The target is a bacterial protein containing a transcriptional coactivator p15 (PC4) C-terminal domain; the sequence here may cover just one domain. Its binding site lies mostly on β-strands and partly on nearby loops. The binder is a nanobody of 124 residues.

Target sequence: MPQPEITFRHGLCSASIFEQEFERGGEKLTVRTVSFQRSYLDKEGNWQQTNSLNVNDIPKAVLVLNKAYEFLTSNSYADASADGE

Starting nanobody: EVQLVESGGGLVRAGGSLRLSCAASLRSSNLDILGMGWFRQDPGKEREFVAAIVWVNGRTSYPDSVKGRFTISKDNARNAVYLQMNNLKPEDTAVYYCAVVAYRRGSPELYDYWGQGTQVTVSS

Numbering runs sequentially along each chain, not by an antibody scheme. All structures and outcomes here come from computation, not experiment. Each mutant is built on the best design so far, and its substitutions are kept only if it is predicted to do better.

## Mutant 1

Problem: Binder Asp32 in CDR1 has no stable contact. In CDR3, Val101 rests on target Trp47 and the backbone of Ser107 hydrogen-bonds to target Arg9. How would D32R/V101T/S107T fare?

Solution: It is predicted to bind better and becomes the best design so far. Both threonines preserve the old contacts, Arg32 grazes target Glu85, and binder Gly106 now pairs backbone to backbone with target Thr7. That pairing may help, but no single substitution can be credited.

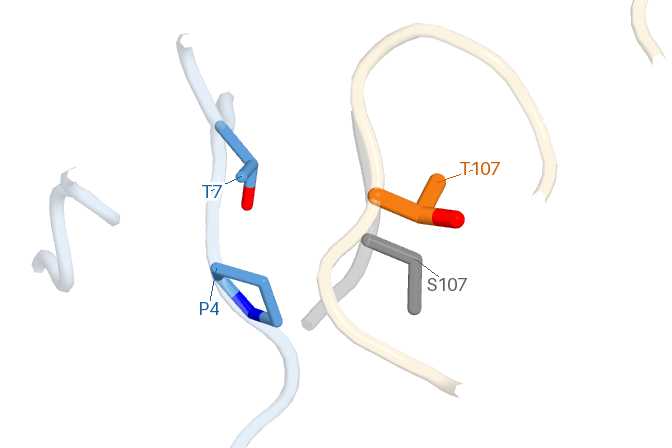
S107T near target Pro4 and Thr7, with the old side chain gray, the new one orange and target residues blue. Each close-up shows one of several predicted models, with close polar atoms joined by dashes; some don't hold up in repeat predictions, and the text doesn't count them.

## Mutant 2

Problem: Binder Leu34 lies against target Trp47, Val56 in CDR2 against target Gly11 and Leu12, and Arg105 against target Asp83. Should L34Q/V56S/R105D go into affinity maturation?

Solution: No; predicted binding is far worse, and no reliable pose emerges. Two hydrophobic contacts turn polar and an acid replaces the arginine beside target Asp83; any of these could be responsible.

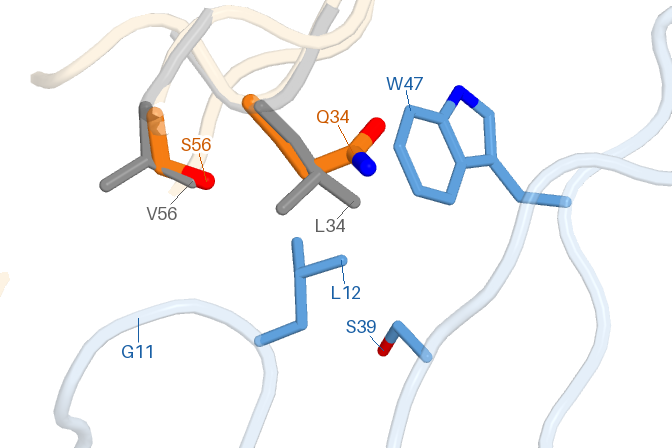
L34Q/V56S overlaid on the earlier pose, with target Gly11, Leu12 and Trp47.

## Mutant 3

Problem: Binder Asn30 has no lasting contact, Leu34 meets target Trp47, and Val56 meets target Gly11 and Leu12. If only improvements are affordable, does N30S/L34M/V56S qualify?

Solution: It doesn't; predicted binding is flat. Ser30 stays free, Met34 reaches target Ser39 as well as Trp47, and Ser56 only brushes its neighbors. Since V56S is tolerated here, mutant 2 probably suffers from L34Q or R105D.

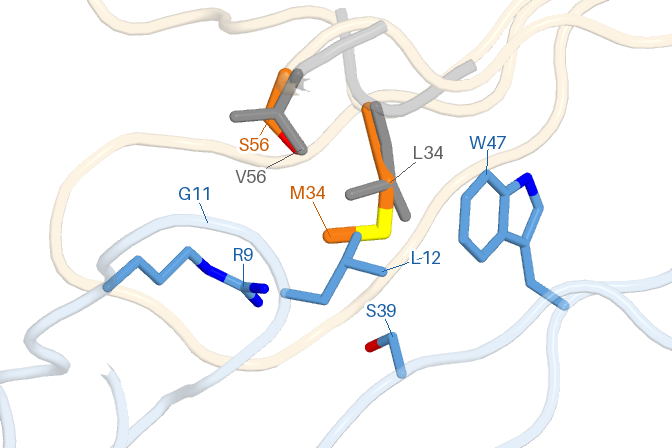
L34M/V56S with target Gly11, Leu12, Ser39 and Trp47.

## Mutant 4

Problem: Binder Val54 nestles against target Leu12 and Trp47, while Leu110 skims target Arg9, Trp47 and Gln49. How would V54L/L110F compare?

Solution: It is expected to bind far worse, with no dependable pose. Both substitutions stay hydrophobic but add bulk, so crowding near target Trp47 is plausible.

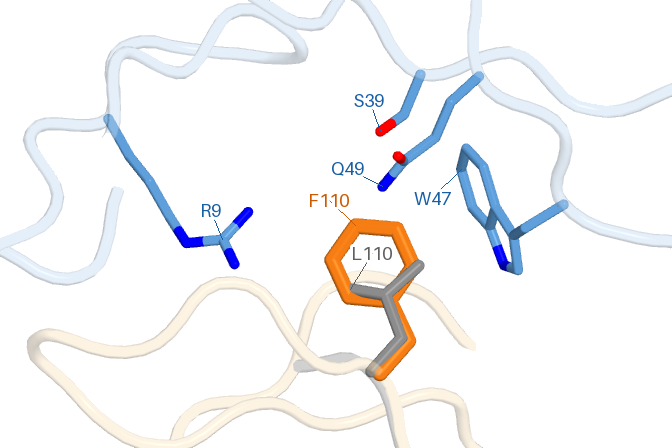
L110F with target Arg9, Trp47 and Gln49.

## Mutant 5

Problem: Binder Leu34 contacts target Trp47, Tyr103 lies along target Arg9 and hydrogen-bonds to Glu85, and Leu110 touches the target lightly. Is L34I/Y103W/L110T worth advancing?

Solution: No; it appears to weaken modelled binding. Ile34 adds target Arg9, Trp103 trades Glu85 for Thr7, and Thr110 loses contact. The pose shifts, gaining hydrogen bonds to the backbone of target Asp42 and Gly45 but losing those from binder residues 106 and 107 to Thr7 and Arg9, probably a poor exchange.

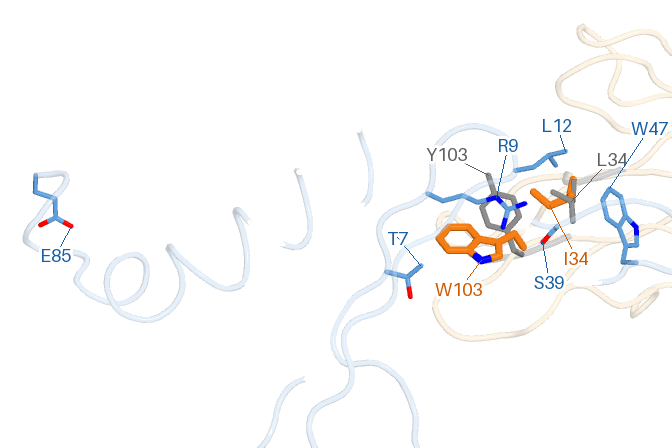
L34I/Y103W with target Thr7, Arg9, Trp47 and Glu85.

## Mutant 6

Problem: Binder Val54 and Thr101 both touch target Trp47, and Val54 also meets target Leu12. On a budget for gains only, does V54R/T101F make the cut?

Solution: It doesn't; predicted binding drops steeply, and the model cannot place the binder with confidence. A long, charged arginine and a bulky ring may both fit poorly where compact side chains flank the tryptophan.

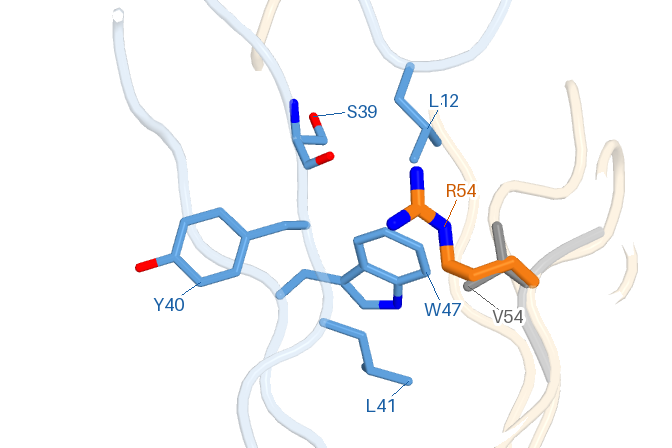
V54R overlaid on the earlier pose, with target Leu12, Leu41 and Trp47.

## Mutant 7

Problem: Binder Leu34 adjoins target Trp47, Tyr103 engages target Arg9 and Glu85, and Gly106 pairs with target Thr7. How would L34I/Y103V/G106S fare?

Solution: It is predicted to be on par with the best design so far. Ile34 picks up target Leu12 as binder Val54 loses it. Val103 keeps Arg9 but not Glu85, and Ser106 still bonds to Thr7. New CDR3 backbone bonds to target Arg9 and Gln49 may offset the losses.

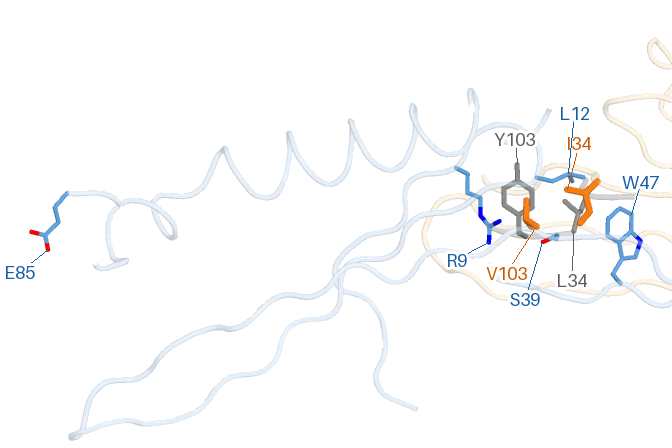
L34I/Y103V with target Arg9, Leu12, Trp47 and Glu85.

## Mutant 8

Problem: Binder Ser61 grazes target Leu41 and Asp42, Arg105 leans on target Asp83, and Gly106 pairs with target Thr7. Should S61I/R105T/G106N go forward?

Solution: It is optional; modelled binding seems unaffected. Ile61 settles against target Leu41, Thr105 brushes Thr7 and Arg9, and Asn106 keeps a backbone bond to Thr7. The Asp83 contact looks dispensable, unless Ile61 compensates for it.

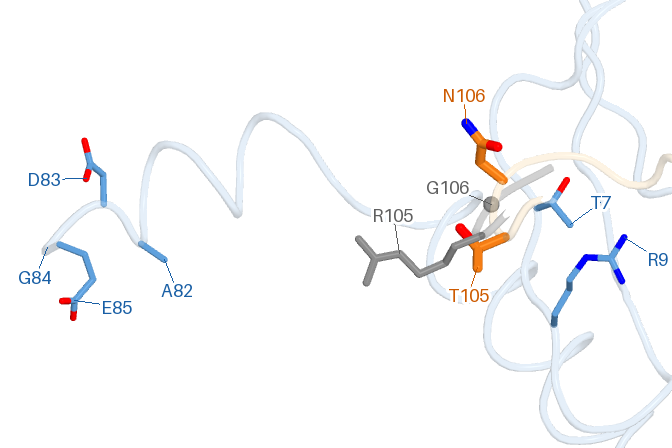
R105T/G106N with target Thr7, Arg9 and Asp83.

## Mutant 9

Problem: Binder Val54 and Val56 together cover target Gly11, Leu12 and Trp47. Would V54N/V56Y earn a place among improvements?

Solution: No; predicted binding falls sharply, leaving no credible pose. Asparagine brings an amide to a hydrophobic patch and tyrosine needs much more room than valine, so either could spoil the fit.

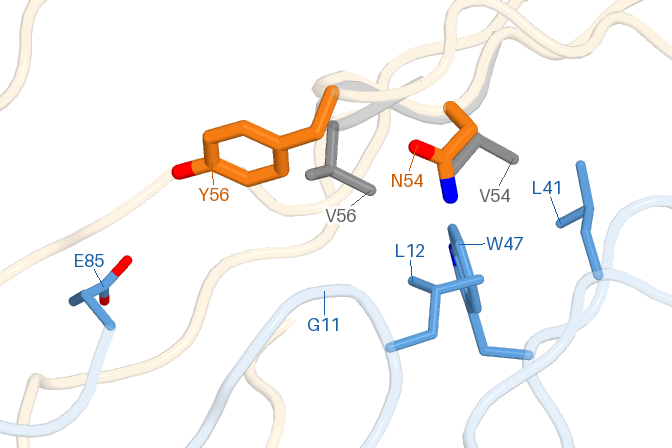
V54N/V56Y overlaid on the earlier pose, with target Gly11, Leu12 and Trp47.

## Mutant 10

Problem: Binder Ser61 is close to target Leu41 and Asp42, Thr101 touches target Trp47, and Gly106 bonds to target Thr7. What would S61N/T101S/G106E do?

Solution: It is predicted to bind worse. Asn61 meets target Leu41, Ser101 adds a hydrogen bond to Trp47, and Glu106 still bonds to Thr7. The backbone bond from binder Pro108 moves from target Arg9 to Gln49. These contacts do not clearly explain the decline.

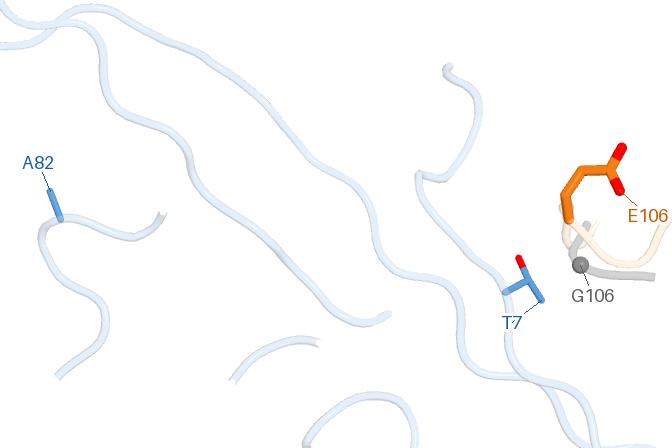
G106E with target Thr7 and Ala82.

## Mutant 11

Problem: Binder Val54 contacts target Leu12 and Trp47, Tyr103 target Arg9 and Glu85, and Arg105 target Asp83. Does V54F/Y103E/R105Y belong in the next round?

Solution: No; expected binding is far worse. Phe54 adds target Leu41, Glu103 forms a salt bridge with Arg9, and Tyr105 touches only lightly. Although other bonds appear, binder Gly106 loses its pairing with target Thr7, and Pro108 its bond to Arg9. The larger ring at 54 may displace the binder enough to outweigh the salt bridge.

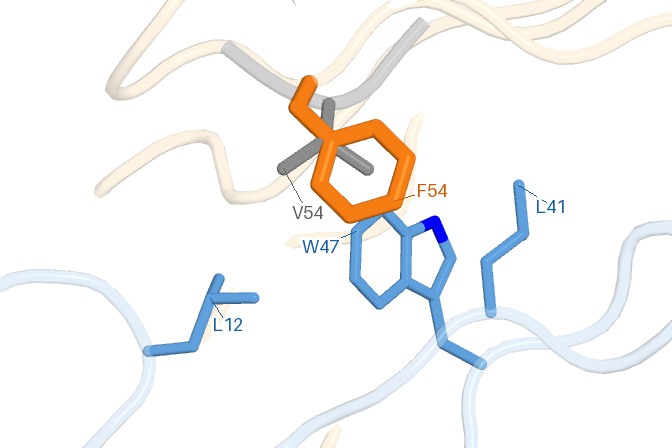
V54F with target Leu12, Leu41 and Trp47.

## Mutant 12

Problem: Binder Thr101 sits against target Trp47, the Thr107 backbone bonds to target Arg9, and Tyr111 has no persistent contact. Is T101V/T107S/Y111K worth funding as an improvement?

Solution: It isn't; predicted binding goes down. The contacts are unchanged and offer no explanation. Two substitutions reverse parts of mutant 1, suggesting that at least one of those threonines helps.

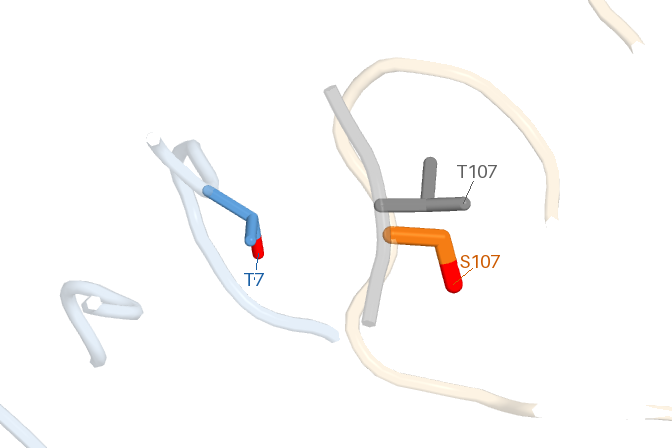
T107S beside target Thr7.

## Mutant 13

Problem: Binder Arg32 grazes target Glu85, Thr101 meets target Trp47, and Tyr103 engages target Arg9 and Glu85. How would R32N/T101I/Y103W compare?

Solution: It is predicted to bind far worse. Ile101 and Trp103 keep target Trp47 and Arg9, and binder Leu34 gains Leu12, but both Glu85 contacts and the Gly106 pairing with Thr7 disappear. That pairing also breaks in mutant 5, so tryptophan at 103 may disturb the loop.

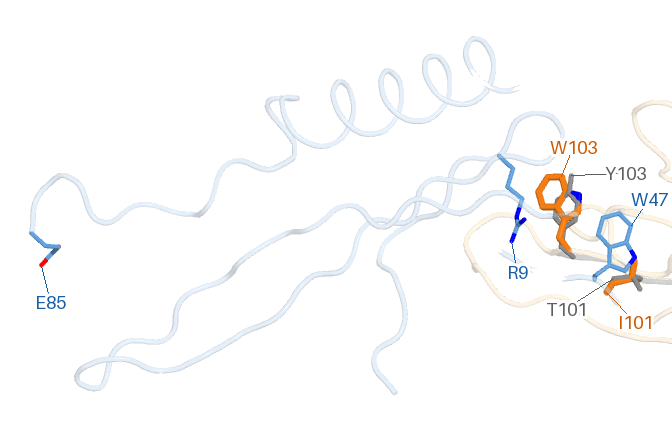
T101I/Y103W with target Arg9, Trp47 and Glu85.

## Mutant 14

Problem: Binder Gly35 just reaches target Trp47, Thr101 rests on it, and Ser61 skims target Leu41 and Asp42. Should G35L/S61N/T101S be taken further?

Solution: No; predicted binding is far weaker, without a trustworthy pose. Mutant 10 holds a pose with S61N/T101S, so suspicion falls on Leu35, which may find no room beside the tryptophan.

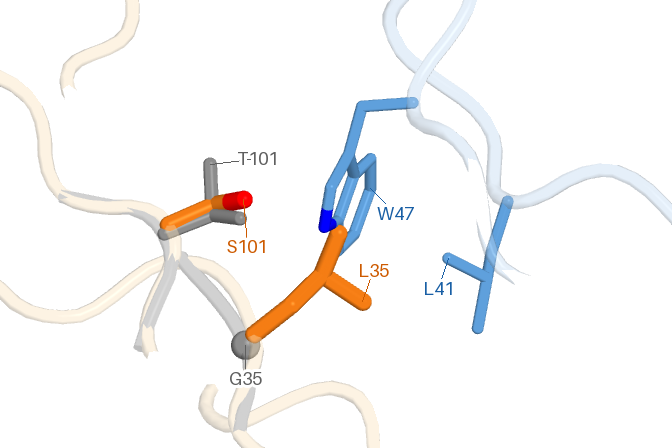
G35L/T101S overlaid on the earlier pose, with target Leu41 and Trp47.

## Mutant 15

Problem: Binder Ala102 makes no regular contact, and Thr107 bonds through its backbone to target Arg9. Does A102L/T107S qualify on a gains-only budget?

Solution: It doesn't; computed binding is level. Leu102 stays off the target and Ser107 keeps the bond, which needs no particular side chain. This makes T107S a less likely cause of mutant 12's decline.

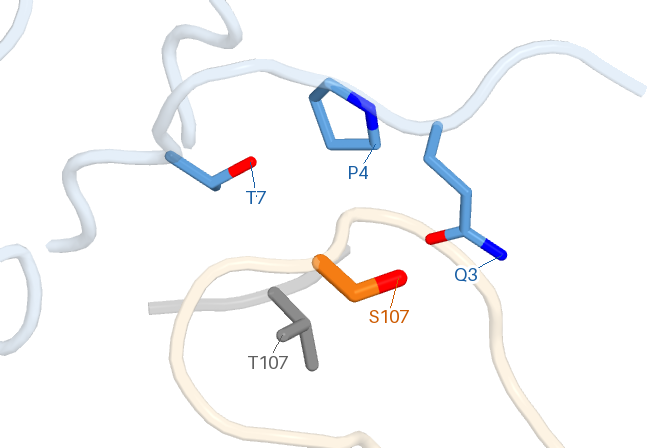
T107S with target Gln3, Pro4 and Thr7.

## Mutant 16

Problem: Binder Ala102 has no settled contact, while Pro108 lies against target Pro4 and Thr7 and makes a backbone bond to Arg9. How would A102L/P108L fare?

Solution: It is predicted to bind better, and both substitutions enter the best design so far. Leu108 keeps those contacts and adds a backbone bond to target Thr7, plausibly because leucine has the amide hydrogen that proline lacks. Leu102 still makes no contact and appears in the neutral mutant 15, so P108L is the likelier contributor.

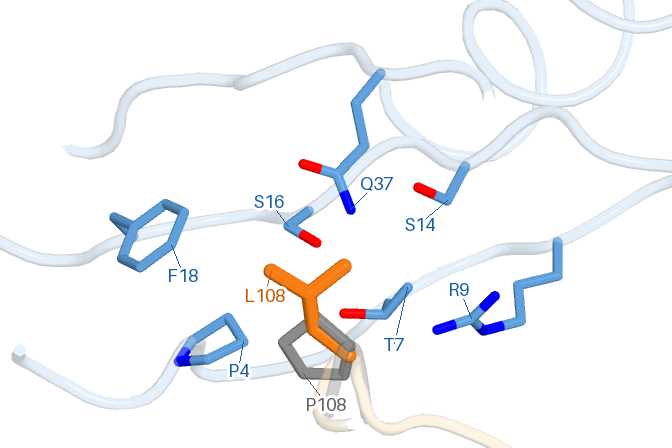
P108L with target Pro4, Thr7, Arg9 and Phe18.

## Mutant 17

Problem: Binder Gly106 pairs with target Thr7, and Leu108 touches target Pro4 and Thr7 while bonding to Thr7 and Arg9. Should G106E/L108Y enter affinity maturation?

Solution: No; modelled binding is far worse, and the pose becomes uncertain. Tyrosine may be too large against this strand, though G106E, also present in the weaker mutant 10, may share the blame.

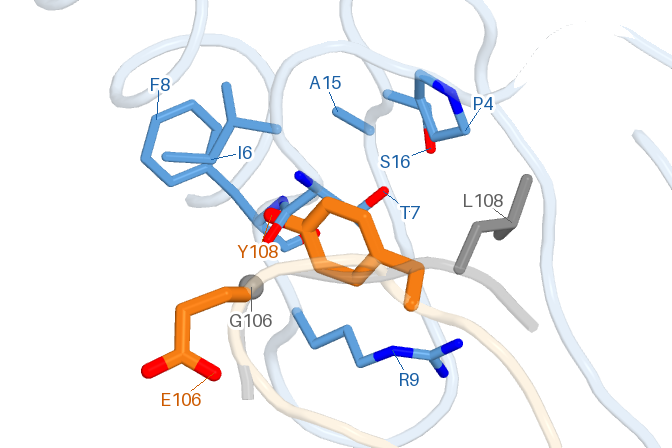
G106E/L108Y overlaid on the earlier pose, with target Pro4, Thr7 and Arg9.

## Mutant 18

Problem: Binder Thr107 makes a backbone bond to target Arg9, while Tyr111 and Asp112 have no stable contacts. With funds only for improvements, does T107E/Y111K/D112R qualify?

Solution: It qualifies; predicted binding goes up, and it becomes the best design so far. Glu107 keeps the bond, Lys111 stays free, and Arg112 hydrogen-bonds to the backbone of target Gly45. Arginine's reach may supply an extra anchor, though its effect is not isolated. With Y111K tolerated here, T101V looks the likeliest liability in mutant 12.

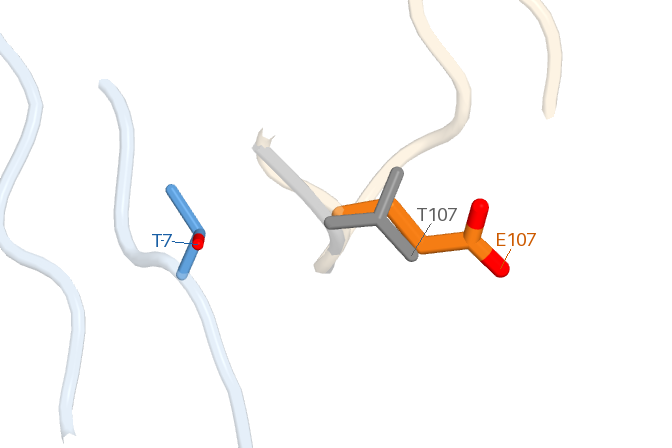
T107E beside target Thr7.

## Mutant 19

Problem: Binder Val56 meets target Gly11 and Leu12, and Leu110 skims target Arg9, Trp47 and Gln49. How would V56R/L110R compare?

Solution: It is expected to bind far worse, with no convincing pose. Arg56 may crowd the target's loop, and Arg110 would put positive charge near target Arg9.

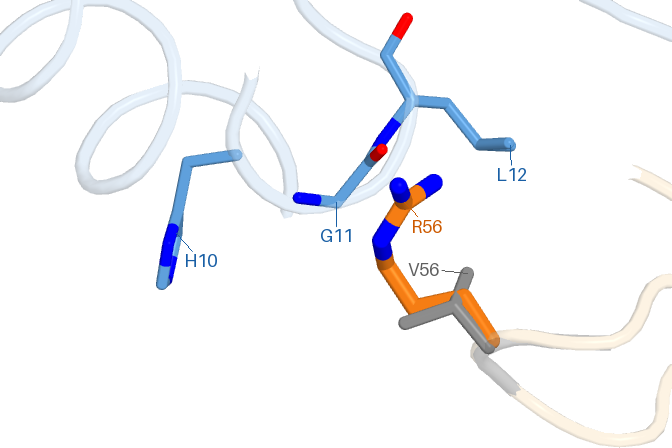
V56R overlaid on the earlier pose, with target His10, Gly11 and Leu12.

## What the target wants

The best design overall is mutant 18, carrying D32R/V101T/A102L/S107E/P108L/Y111K/D112R. It is predicted to bind far better than the starting nanobody, with moderate confidence in the interface.

Final nanobody: EVQLVESGGGLVRAGGSLRLSCAASLRSSNLRILGMGWFRQDPGKEREFVAAIVWVNGRTSYPDSVKGRFTISKDNARNAVYLQMNNLKPEDTAVYYCAVTLYRRGELELKRYWGQGTQVTVSS

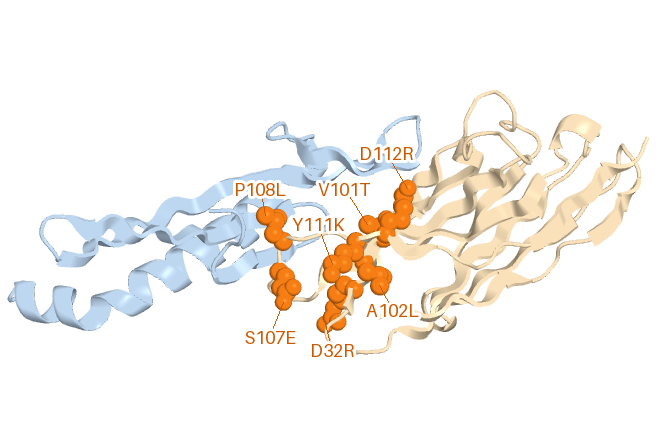
The final complex, with the target pale blue, the binder pale orange and side chains that differ from the start as orange spheres.

The predictions favor a close fit around target Trp47, Leu12 and Leu41. On the binder, that means valine at 54, a medium hydrophobic residue at 34, glycine at 35, a small residue at 56 and threonine at 101, which in the final model both touches and hydrogen-bonds to Trp47. Binder Ala52 meets target Leu41, and framework Phe39 and Phe49 cover target Lys43 to Gly45, though these three are never varied.

They also favor CDR3 backbone bonds from binder residues 106 to 108 to target Thr7 and Arg9. Glycine suits 106, with serine or asparagine tolerated; 107 accepts serine, threonine or glutamate; and leucine suits 108. Binder Tyr103 lies along target Arg9, and Arg112 adds a bond to target Gly45.

The predictions disfavor every mutant that replaces binder Val54, Thr101 or Leu110, and those with large residues at 35 or 56, tryptophan or glutamate at 103, glutamate at 106 or tyrosine at 108. Because substitutions always come in groups, each of these warnings is an inference.